Student: The target is the addiction module toxin RelE from Lactobacillaceae: MERPKFRAYRRPNGRREFVDYFQSLPPKEQSKLQAVIETVEEKGIEIASRLLLVKKIDKNLYELRSRQGTDYQRALYFHVVDNDYLITHGFSKKTNRTPQREINHAIDLRAEFYRRYRSGNYERP

The starting design is an 83-residue minibinder: DEDEDELSEEEELEENERQLTQQVTALVEIVREDLTVFTVKELEATFQMYLEAYLTPEQIRKSPLVRKLRRDVQKVVALVASQ

Backbone model:
């Protein structure tokens, strides 16, 4: 079984929204979110789901789940091919519920990615 | 749908402890099913990560729940170490 590999989606203008979000977090929140991602990559999606580190949101749309302090850290991602996954963006919430606005944004970024991917215009870092 | 939560500090702690218990129970179950998934070091680090995600250092030191969960984790640590 191939271990999943997560990368931040890079928009056509070069922006990586997840990187901006990640860098905005306090150090403890950064460390915890990074550890969650590393656990998912090391143990795989099935084990990570049982550990409540990931959750399916919609068809080919998933959520990485981290908690530190009084906030929940969330990152939405989707599967590309083989073991490659792209994180569209991250956000923090005080509640366990994912706002529809964030889900819609991830769907939009996924659609943007697939248009580029099918045309061969997505450059990996 | 309302964005404002009315959870008191005590209700928030209870919810955090529920989620913590859920994650630790899942960890223990996974390890009991397959002792090769986590090393001893990974188990201890993962448990500590879960504690710090939901609880303050004072809560970790004082909680009867944490003492119980630690015993549960140490049982599977012993199984992994003995293979």
């Amino acid at each position: 079984m191939e271990r999943p590999k997560f990368r931040a989606y890079r928009r056509p203008n070069g922006r990586r929204e997840f990187v901006d979000y990640f860098q905005s977090l306090p150090p403890k929140e950064q460390s915890k979110l990074q550890a969650v991602i590393e656990t998912v990559e090391e143990k795989g999606i099935e084990i990570a789901s049982r550990l409540l580190l990931v959750k399916k949101i919609d068809k080919n749309l998933y959520e990485l789940r981290s908690r530190q302090g009084t906030d929940y850290q969330r990152a939405l991602y989707f599967h590309v091919v083989d073991n490659d996954y792209l994180i569209t963006h991250g956000f923090s919430k005080k509640t366990n519920r994912t706002p529809q606005r964030e889900i819609n944004h991830a769907i939009d970024l996924r659609a943007e990615f697939y248009r580029r991917y099918r045309s061969g215009n997505y450059e990996r870092p | 749908d309302e964005d404002e939560d009315e959870l008191s500090e005590e209700e928030e702690l209870e919810e955090n402890e529920r989620q913590l218990t859920q994650q630790v129970t899942a960890l223990v179950e996974i390890v009991r099913e397959d002792l090769t998934v986590f090393t001893v070091k990974e188990l201890e680090a993962t448990f500590q990560m879960y504690l710090e995600a939901y609880l303050t250092p004072e809560q970790i030191r004082k909680s009867p729940l944490v003492r119980k969960l630690r015993r549960d984790v140490q049982k599977v640590v012993a199984l992994v170490a003995s293979q």

How does it sit?

Tutor: Its first helix runs along target Arg50, Leu51 and Leu52 and reaches Arg67 and Tyr72. A loop and the second helix meet target Lys43, and that helix also touches Lys32 and Arg67. All structures and binding effects here are computed estimates, awaiting experimental confirmation.

Student: The first trial makes the binder changes Gln19Asp, Phe38His, Met49Tyr and Tyr50Val. The old residues meet target Tyr72, Lys43, Lys32 and, faintly, Leu51, respectively. Does this variant hold on more tightly?

Tutor: Seemingly not; its predicted grip loosens greatly. No reliable pose emerges, so no single change can be blamed.

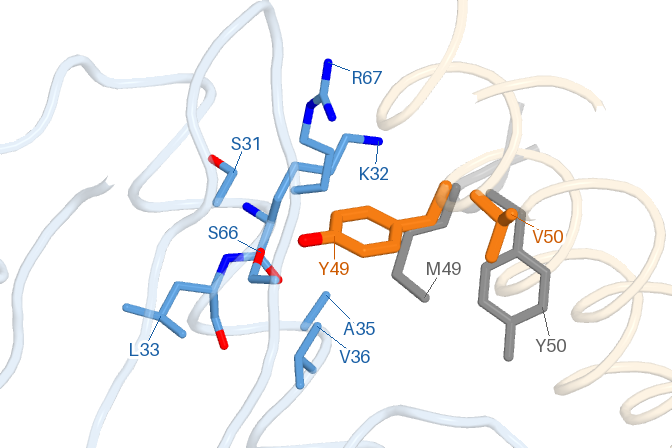
Met49Tyr and Tyr50Val overlaid on the earlier pose near target Lys32 and Val36, with old side chains gray, new ones orange and target residues blue. The close-ups each come from a single predicted structure, whose polar contacts are dashed; the description keeps to bonds found in a majority of the models.

Student: Asn16 and Gln19 hydrogen-bond to target Arg67 and Tyr72, while Ala26 touches its Leu51 and Glu52 grazes its Gln68. Do Asn16Glu, Gln19Glu, Ala26Gln and Glu52Gln weaken or strengthen binding?

Tutor: They weaken predicted binding sharply, leaving the placement uncertain. Adding acids near an arginine is apparently not enough.

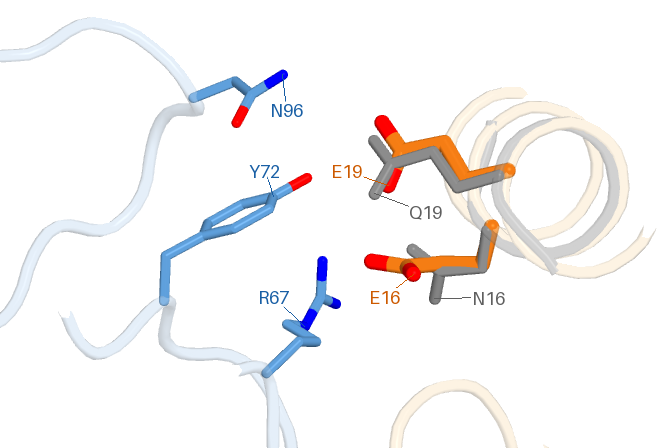
Gln19Glu and Asn16Glu overlaid on the earlier pose near target Arg67, Tyr72 and Asn96.

Student: Asp1 makes no lasting contact, Val37 meets target Lys43 and Ile47, and Ala53 skims target Arg67, which Tyr54 rests against. Would Asp1Asn, Val37Thr, Ala53Phe and Tyr54His make the binder worse or better?

Tutor: Better, by prediction, so this becomes the parent sequence. Phe53 nestles among target Lys32, Val36, Leu53, Ser66 and Arg67, and both its backbone and His54 hydrogen-bond to that arginine. Filling space that alanine leaves empty plausibly helps, though no change is isolated.

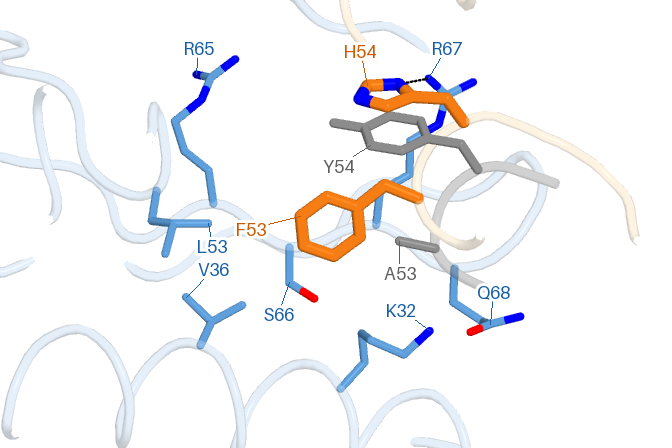
Ala53Phe and Tyr54His beside target Lys32, Val36, Leu53 and Arg67.

Student: Phe53 occupies that pocket, while Gln19 brushes target Arg67 and Asn96, and Ala26 and Glu29 its Arg50. Do Gln19Glu, Ala26Ser, Glu29Asp and Phe53Arg gain or lose affinity?

Tutor: They lose a great deal of predicted affinity. Glu19 and Ser26 add hydrogen bonds, but Arg53 lands near target Arg65 and Arg74, where like charges probably repel.

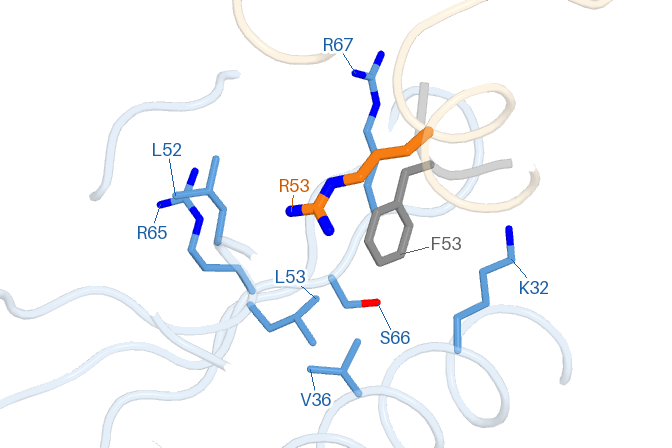
Phe53Arg near target Lys32, Arg65 and Arg67.

Student: Gln22 touches target Leu52, Leu27 and Phe38 its Leu51, Phe38 also its Lys43, and Glu33 pairs with its Arg50. Should we expect improvement from Gln22Lys, Leu27Lys, Glu33Arg and Phe38Tyr?

Tutor: No, expect a steep decline, with no dependable pose. Three new positive charges probably suit this basic, partly greasy surface poorly.

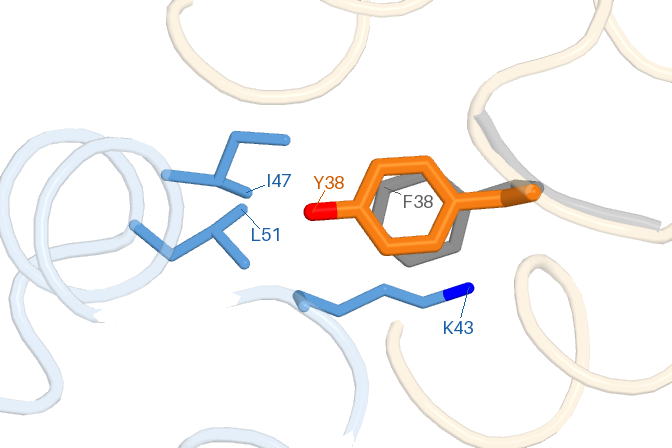
Phe38Tyr overlaid on the earlier pose near target Lys43, Ile47 and Leu51.

Student: Ala26, Ile30 and Glu33 all meet target Arg50, and Ile30 also covers its Leu51. Can I order Ala26His, Ile30Asn and Glu33Gln without worrying about binding?

Tutor: No, predicted binding drops heavily and the pose is unresolved. Giving up both hydrophobic cover and a salt bridge may explain it.

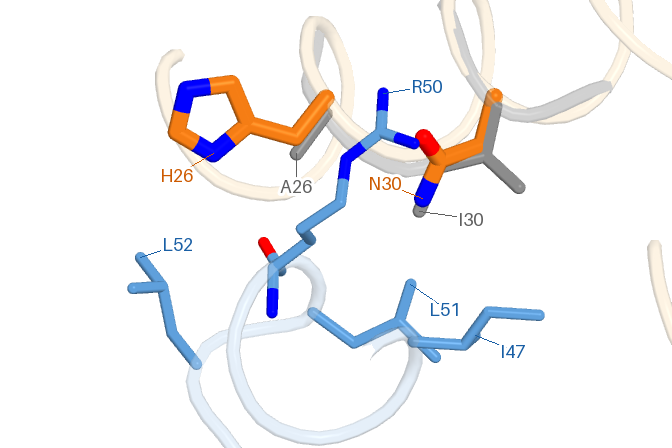
Ile30Asn and Ala26His overlaid on the earlier pose near target Arg50 and Leu51.

Student: Gln23 hydrogen-bonds to target Leu51's backbone, Ile30 lies on that leucine, and Thr37's backbone bonds to target Lys43. Do Gln23Val, Ile30Asp and Thr37Leu tighten the hold?

Tutor: Seemingly not; the modelled hold is far looser, without a trustworthy pose. Aspartate at 30 is a suspect, since burying charge against leucine is costly.

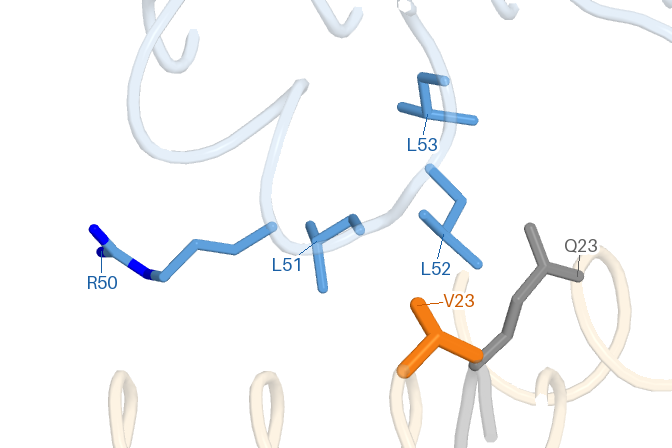
Gln23Val near target Arg50, Leu51 and Leu52.

Student: Gln19 grazes target Asn96, Gln22 and Leu27 touch its Leu52 and Leu51, and Phe53 fills the pocket. Do Gln19Arg, Gln22Asn, Leu27Phe and Phe53Trp weaken or strengthen binding?

Tutor: They weaken it greatly in the prediction. Asn22 loses contact, and Trp53 reaches target Arg65 but leaves Lys32 and Val36, perhaps being too bulky to settle in.

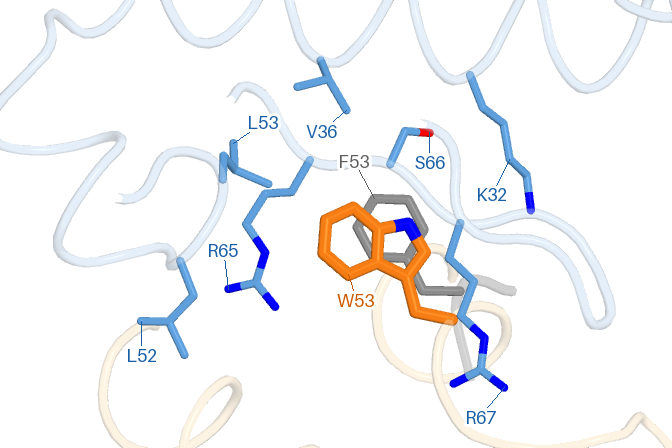
Phe53Trp among target Lys32, Val36, Leu53 and Arg65.

Student: Asn16 bonds to target Arg67, Glu33 to its Arg50, and Tyr50 to its Leu51 backbone. Would Asn16Thr, Glu33Ser and Tyr50Met be worse or better?

Tutor: Worse, as modelled. Met50 leans on target Leu51, but all three polar links disappear, and the shorter side chains at 16 and 33 probably cannot reach their partners.

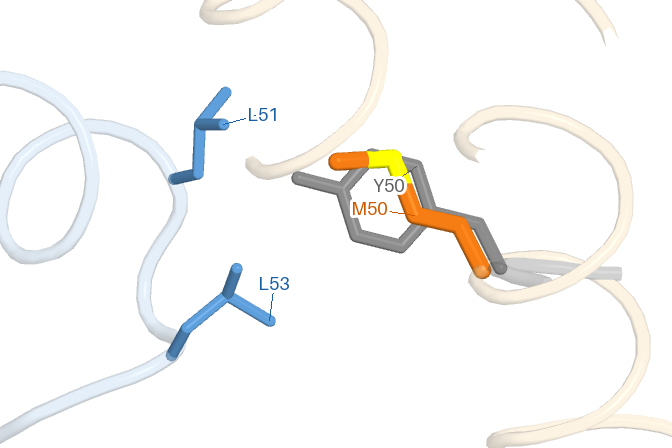
Tyr50Met beside target Leu51 and Leu53.

Student: Gln23 and Tyr50 both bond to target Leu51's backbone, and Phe53 sits between its Lys32 and Arg67. Do Gln23Ala, Tyr50Leu and Phe53Asn gain or lose affinity?

Tutor: They gain predicted affinity and give us the new parent sequence. Ala23 and Leu50 lie against target Leu51, with Ala23 also on Leu52. Asn53 hydrogen-bonds to target Lys32 and the backbone of Arg65 and Arg67, while binder Asn16 switches to target Tyr72. Nonpolar groups on the leucines and an amide in the pocket look well matched, though the credit is shared.

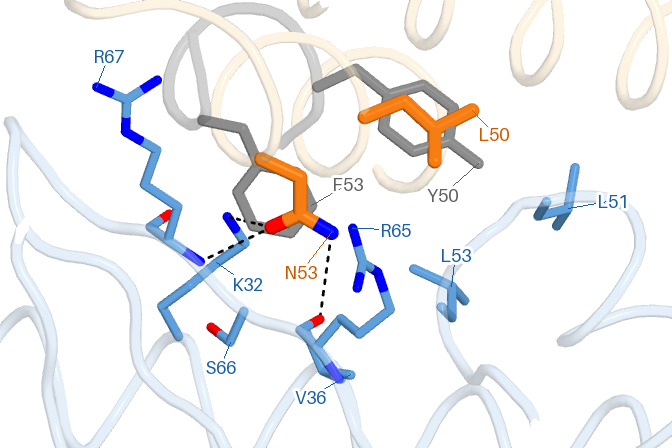
Phe53Asn and Tyr50Leu with target Lys32, Leu51, Arg65 and Arg67.

Student: Glu4 touches target Arg97, Thr37's backbone bonds to its Lys43, and Thr46 skims its Leu51. Should Glu4Asp, Thr37Leu and Thr46Ile improve things?

Tutor: No, expect no meaningful change, so the parent sequence stays. Asp4 loses contact, while Leu37 and Ile46 reach target Ile47 and Thr39. Position 37 keeps its bond, which needs only backbone, so the earlier collapse involving Thr37Leu more likely comes from Gln23Val or Ile30Asp.

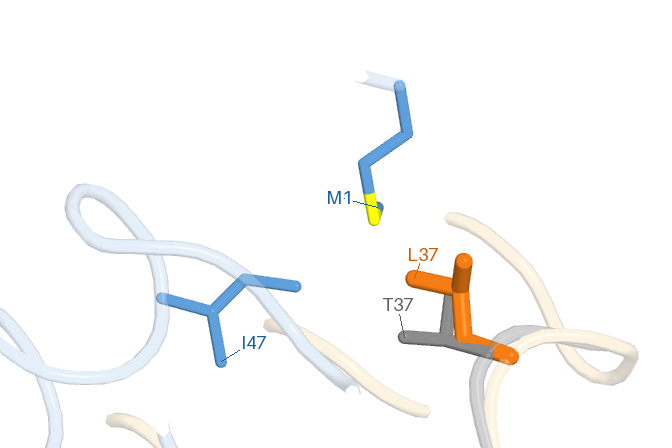
Thr37Leu near target Met1 and Ile47.

Student: Asn1 and Ser8 have no steady partners, and His54's backbone bonds to target Arg67. Can I order Asn1Asp, Ser8Asp and His54Phe without losing binding?

Tutor: Yes, predicted binding holds steady, though the parent sequence is kept. Both aspartates stay free, and Phe54 retains the backbone bond while touching target Leu52, so histidine seems dispensable.

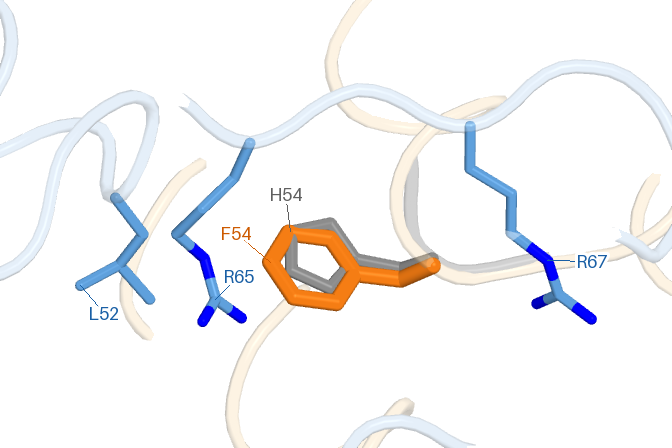
His54Phe near target Leu52, Arg65 and Arg67.

Student: Phe38 rests on target Lys43, Asn53 bonds within the pocket, and His54 holds target Arg67. Do Phe38Asp, Asn53Gln and His54Tyr grip more tightly?

Tutor: Seemingly not; the computed grip loosens. Gln53 and Tyr54 preserve the hydrogen bonds. Asp38 forms a salt bridge with target Lys43, but binder Thr37 and Glu42 lose that lysine, which may be a poor trade.

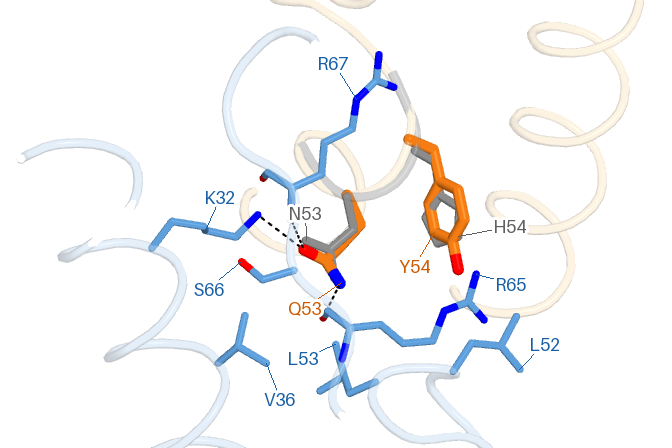
Asn53Gln and His54Tyr near target Lys32, Arg65 and Arg67.

Student: Asn16 bonds to target Tyr72, Glu33 pairs with its Arg50, and Thr56 brushes the region around its Gly69. Do Asn16Val, Glu33Ile and Thr56Tyr weaken or strengthen binding?

Tutor: They weaken it, by prediction. Tyr56 gains a hydrogen bond to target Arg67, but Val16 and Ile33 cannot make polar side-chain links, and those losses probably outweigh it.

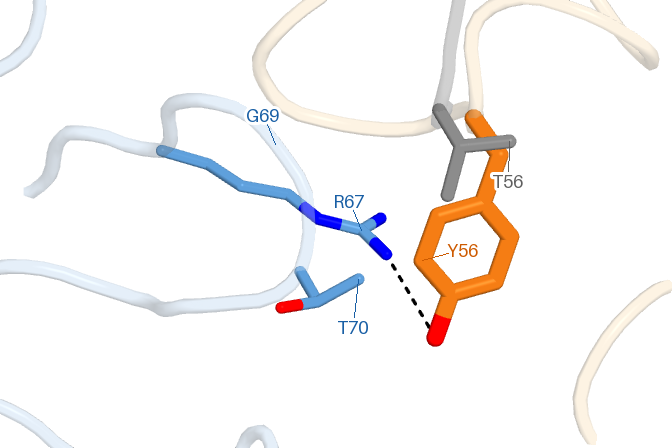
Thr56Tyr beside target Arg67, Gly69 and Thr70.

Student: Glu4 touches target Arg97, Glu29 pairs with its Arg50, Ile30 covers its Ile47 and Leu51, and Asn53 spans the pocket. Would Glu4Asp, Glu29Leu, Ile30Met and Asn53Ser be worse or better?

Tutor: Far worse, as computed. Met30 keeps its contacts, but both salt bridges to target Arg50 vanish. Ser53 holds only target Lys32, probably being too short to reach the strand's backbone as well.

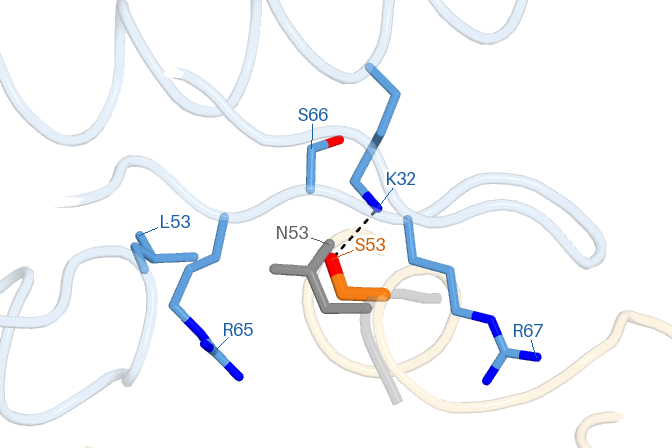
Asn53Ser near target Lys32, Arg65 and Arg67.

Student: Glu12 bonds to target Tyr72, Phe38 and binder Glu42 meet its Lys43, and Leu55 grazes its Arg67. Binder Glu42 also sits near the target's own Glu42. Do Glu12His, Phe38Leu, Glu42Lys and Leu55Ile gain or lose affinity?

Tutor: They lose much predicted affinity. Lys42 turns the repulsion into a salt bridge with target Glu42, but the other three positions lose contact. Releasing target Lys43 at both 38 and 42 may cost more than the new pair earns.

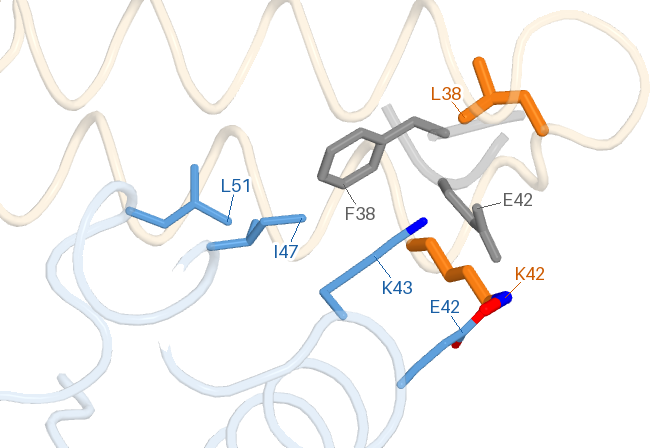
Glu42Lys and Phe38Leu near target Glu42, Lys43 and Ile47.

Student: Asp3 is free, Ala23 lies on target Leu51 and Leu52, and Glu52 and Asn53 both engage its Lys32. Should Asp3Glu, Ala23Pro, Glu52Ala and Asn53Asp bring improvement?

Tutor: No, expect a decline. Asp53 takes over Glu52's salt bridge but loses target Arg65's backbone, perhaps because it lacks the amide's hydrogen-bond donor. Pro23 keeps its contacts yet may strain the helix.

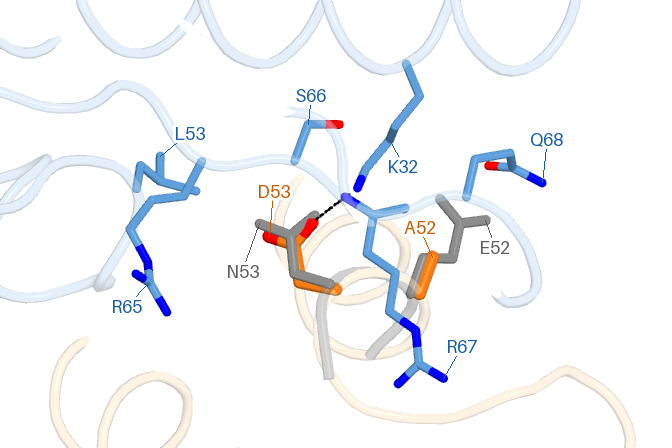
Asn53Asp and Glu52Ala near target Lys32, Arg65 and Arg67.

Student: Glu12 bonds to target Tyr72, Gln19 meets its Leu52 and Asn96, and Leu50 touches its Leu51. Can I order Glu12Leu, Gln19Thr and Leu50Val without losing binding?

Tutor: Yes, binding is predicted to stay about level, and the parent sequence stands. All three contacts fade or vanish, suggesting they are secondary.

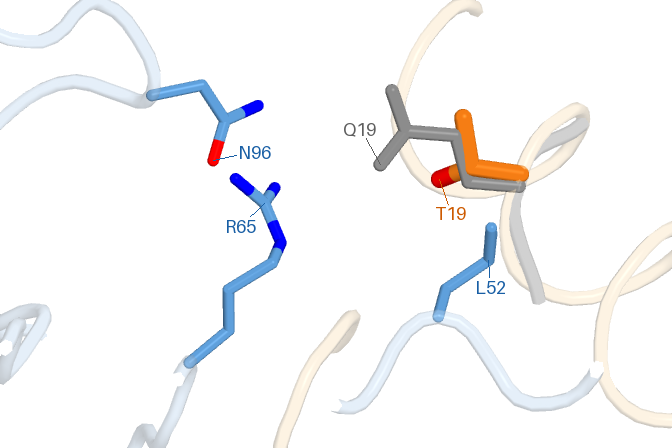
Gln19Thr near target Leu52, Arg65 and Asn96.

Student: Which design is best overall?

Tutor: The one from the tenth trial, carrying Asp1Asn, Gln23Ala, Val37Thr, Tyr50Leu, Ala53Asn and Tyr54His. Its predicted binding is far better than the start's, with a confidently modelled interface.

Its sequence is: NEDEDELSEEEELEENERQLTQAVTALVEIVREDLTTFTVKELEATFQMLLENHLTPEQIRKSPLVRKLRRDVQKVVALVASQ

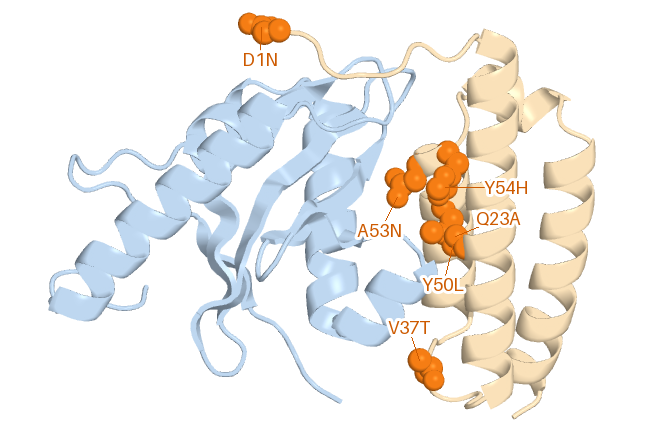
The final complex, with the target pale blue, the binder pale orange and side chains that differ from the start as orange spheres.

Student: What does this target want from a binder?

Tutor: With changes always grouped, these are inferences. The predictions favor nonpolar cover for target Leu51 and its neighbors, from binder Ala23, Leu27 and Ile30, with Met49 against target Lys32 and Val36. They favor glutamates at binder 29, 33, 42 and 52 facing target Arg50, Lys43 and Lys32, plus Phe38 on that Lys43 and Asn16 toward target Tyr72. At binder 53 they favor asparagine, linking target Lys32 to the strand's backbone. Binder positions 12, 37 and 54 appear more forgiving.

They argue against positive charges near the target's arginines, polar residues at binder 30, very bulky ones at 53, and giving up the Glu33 salt bridge.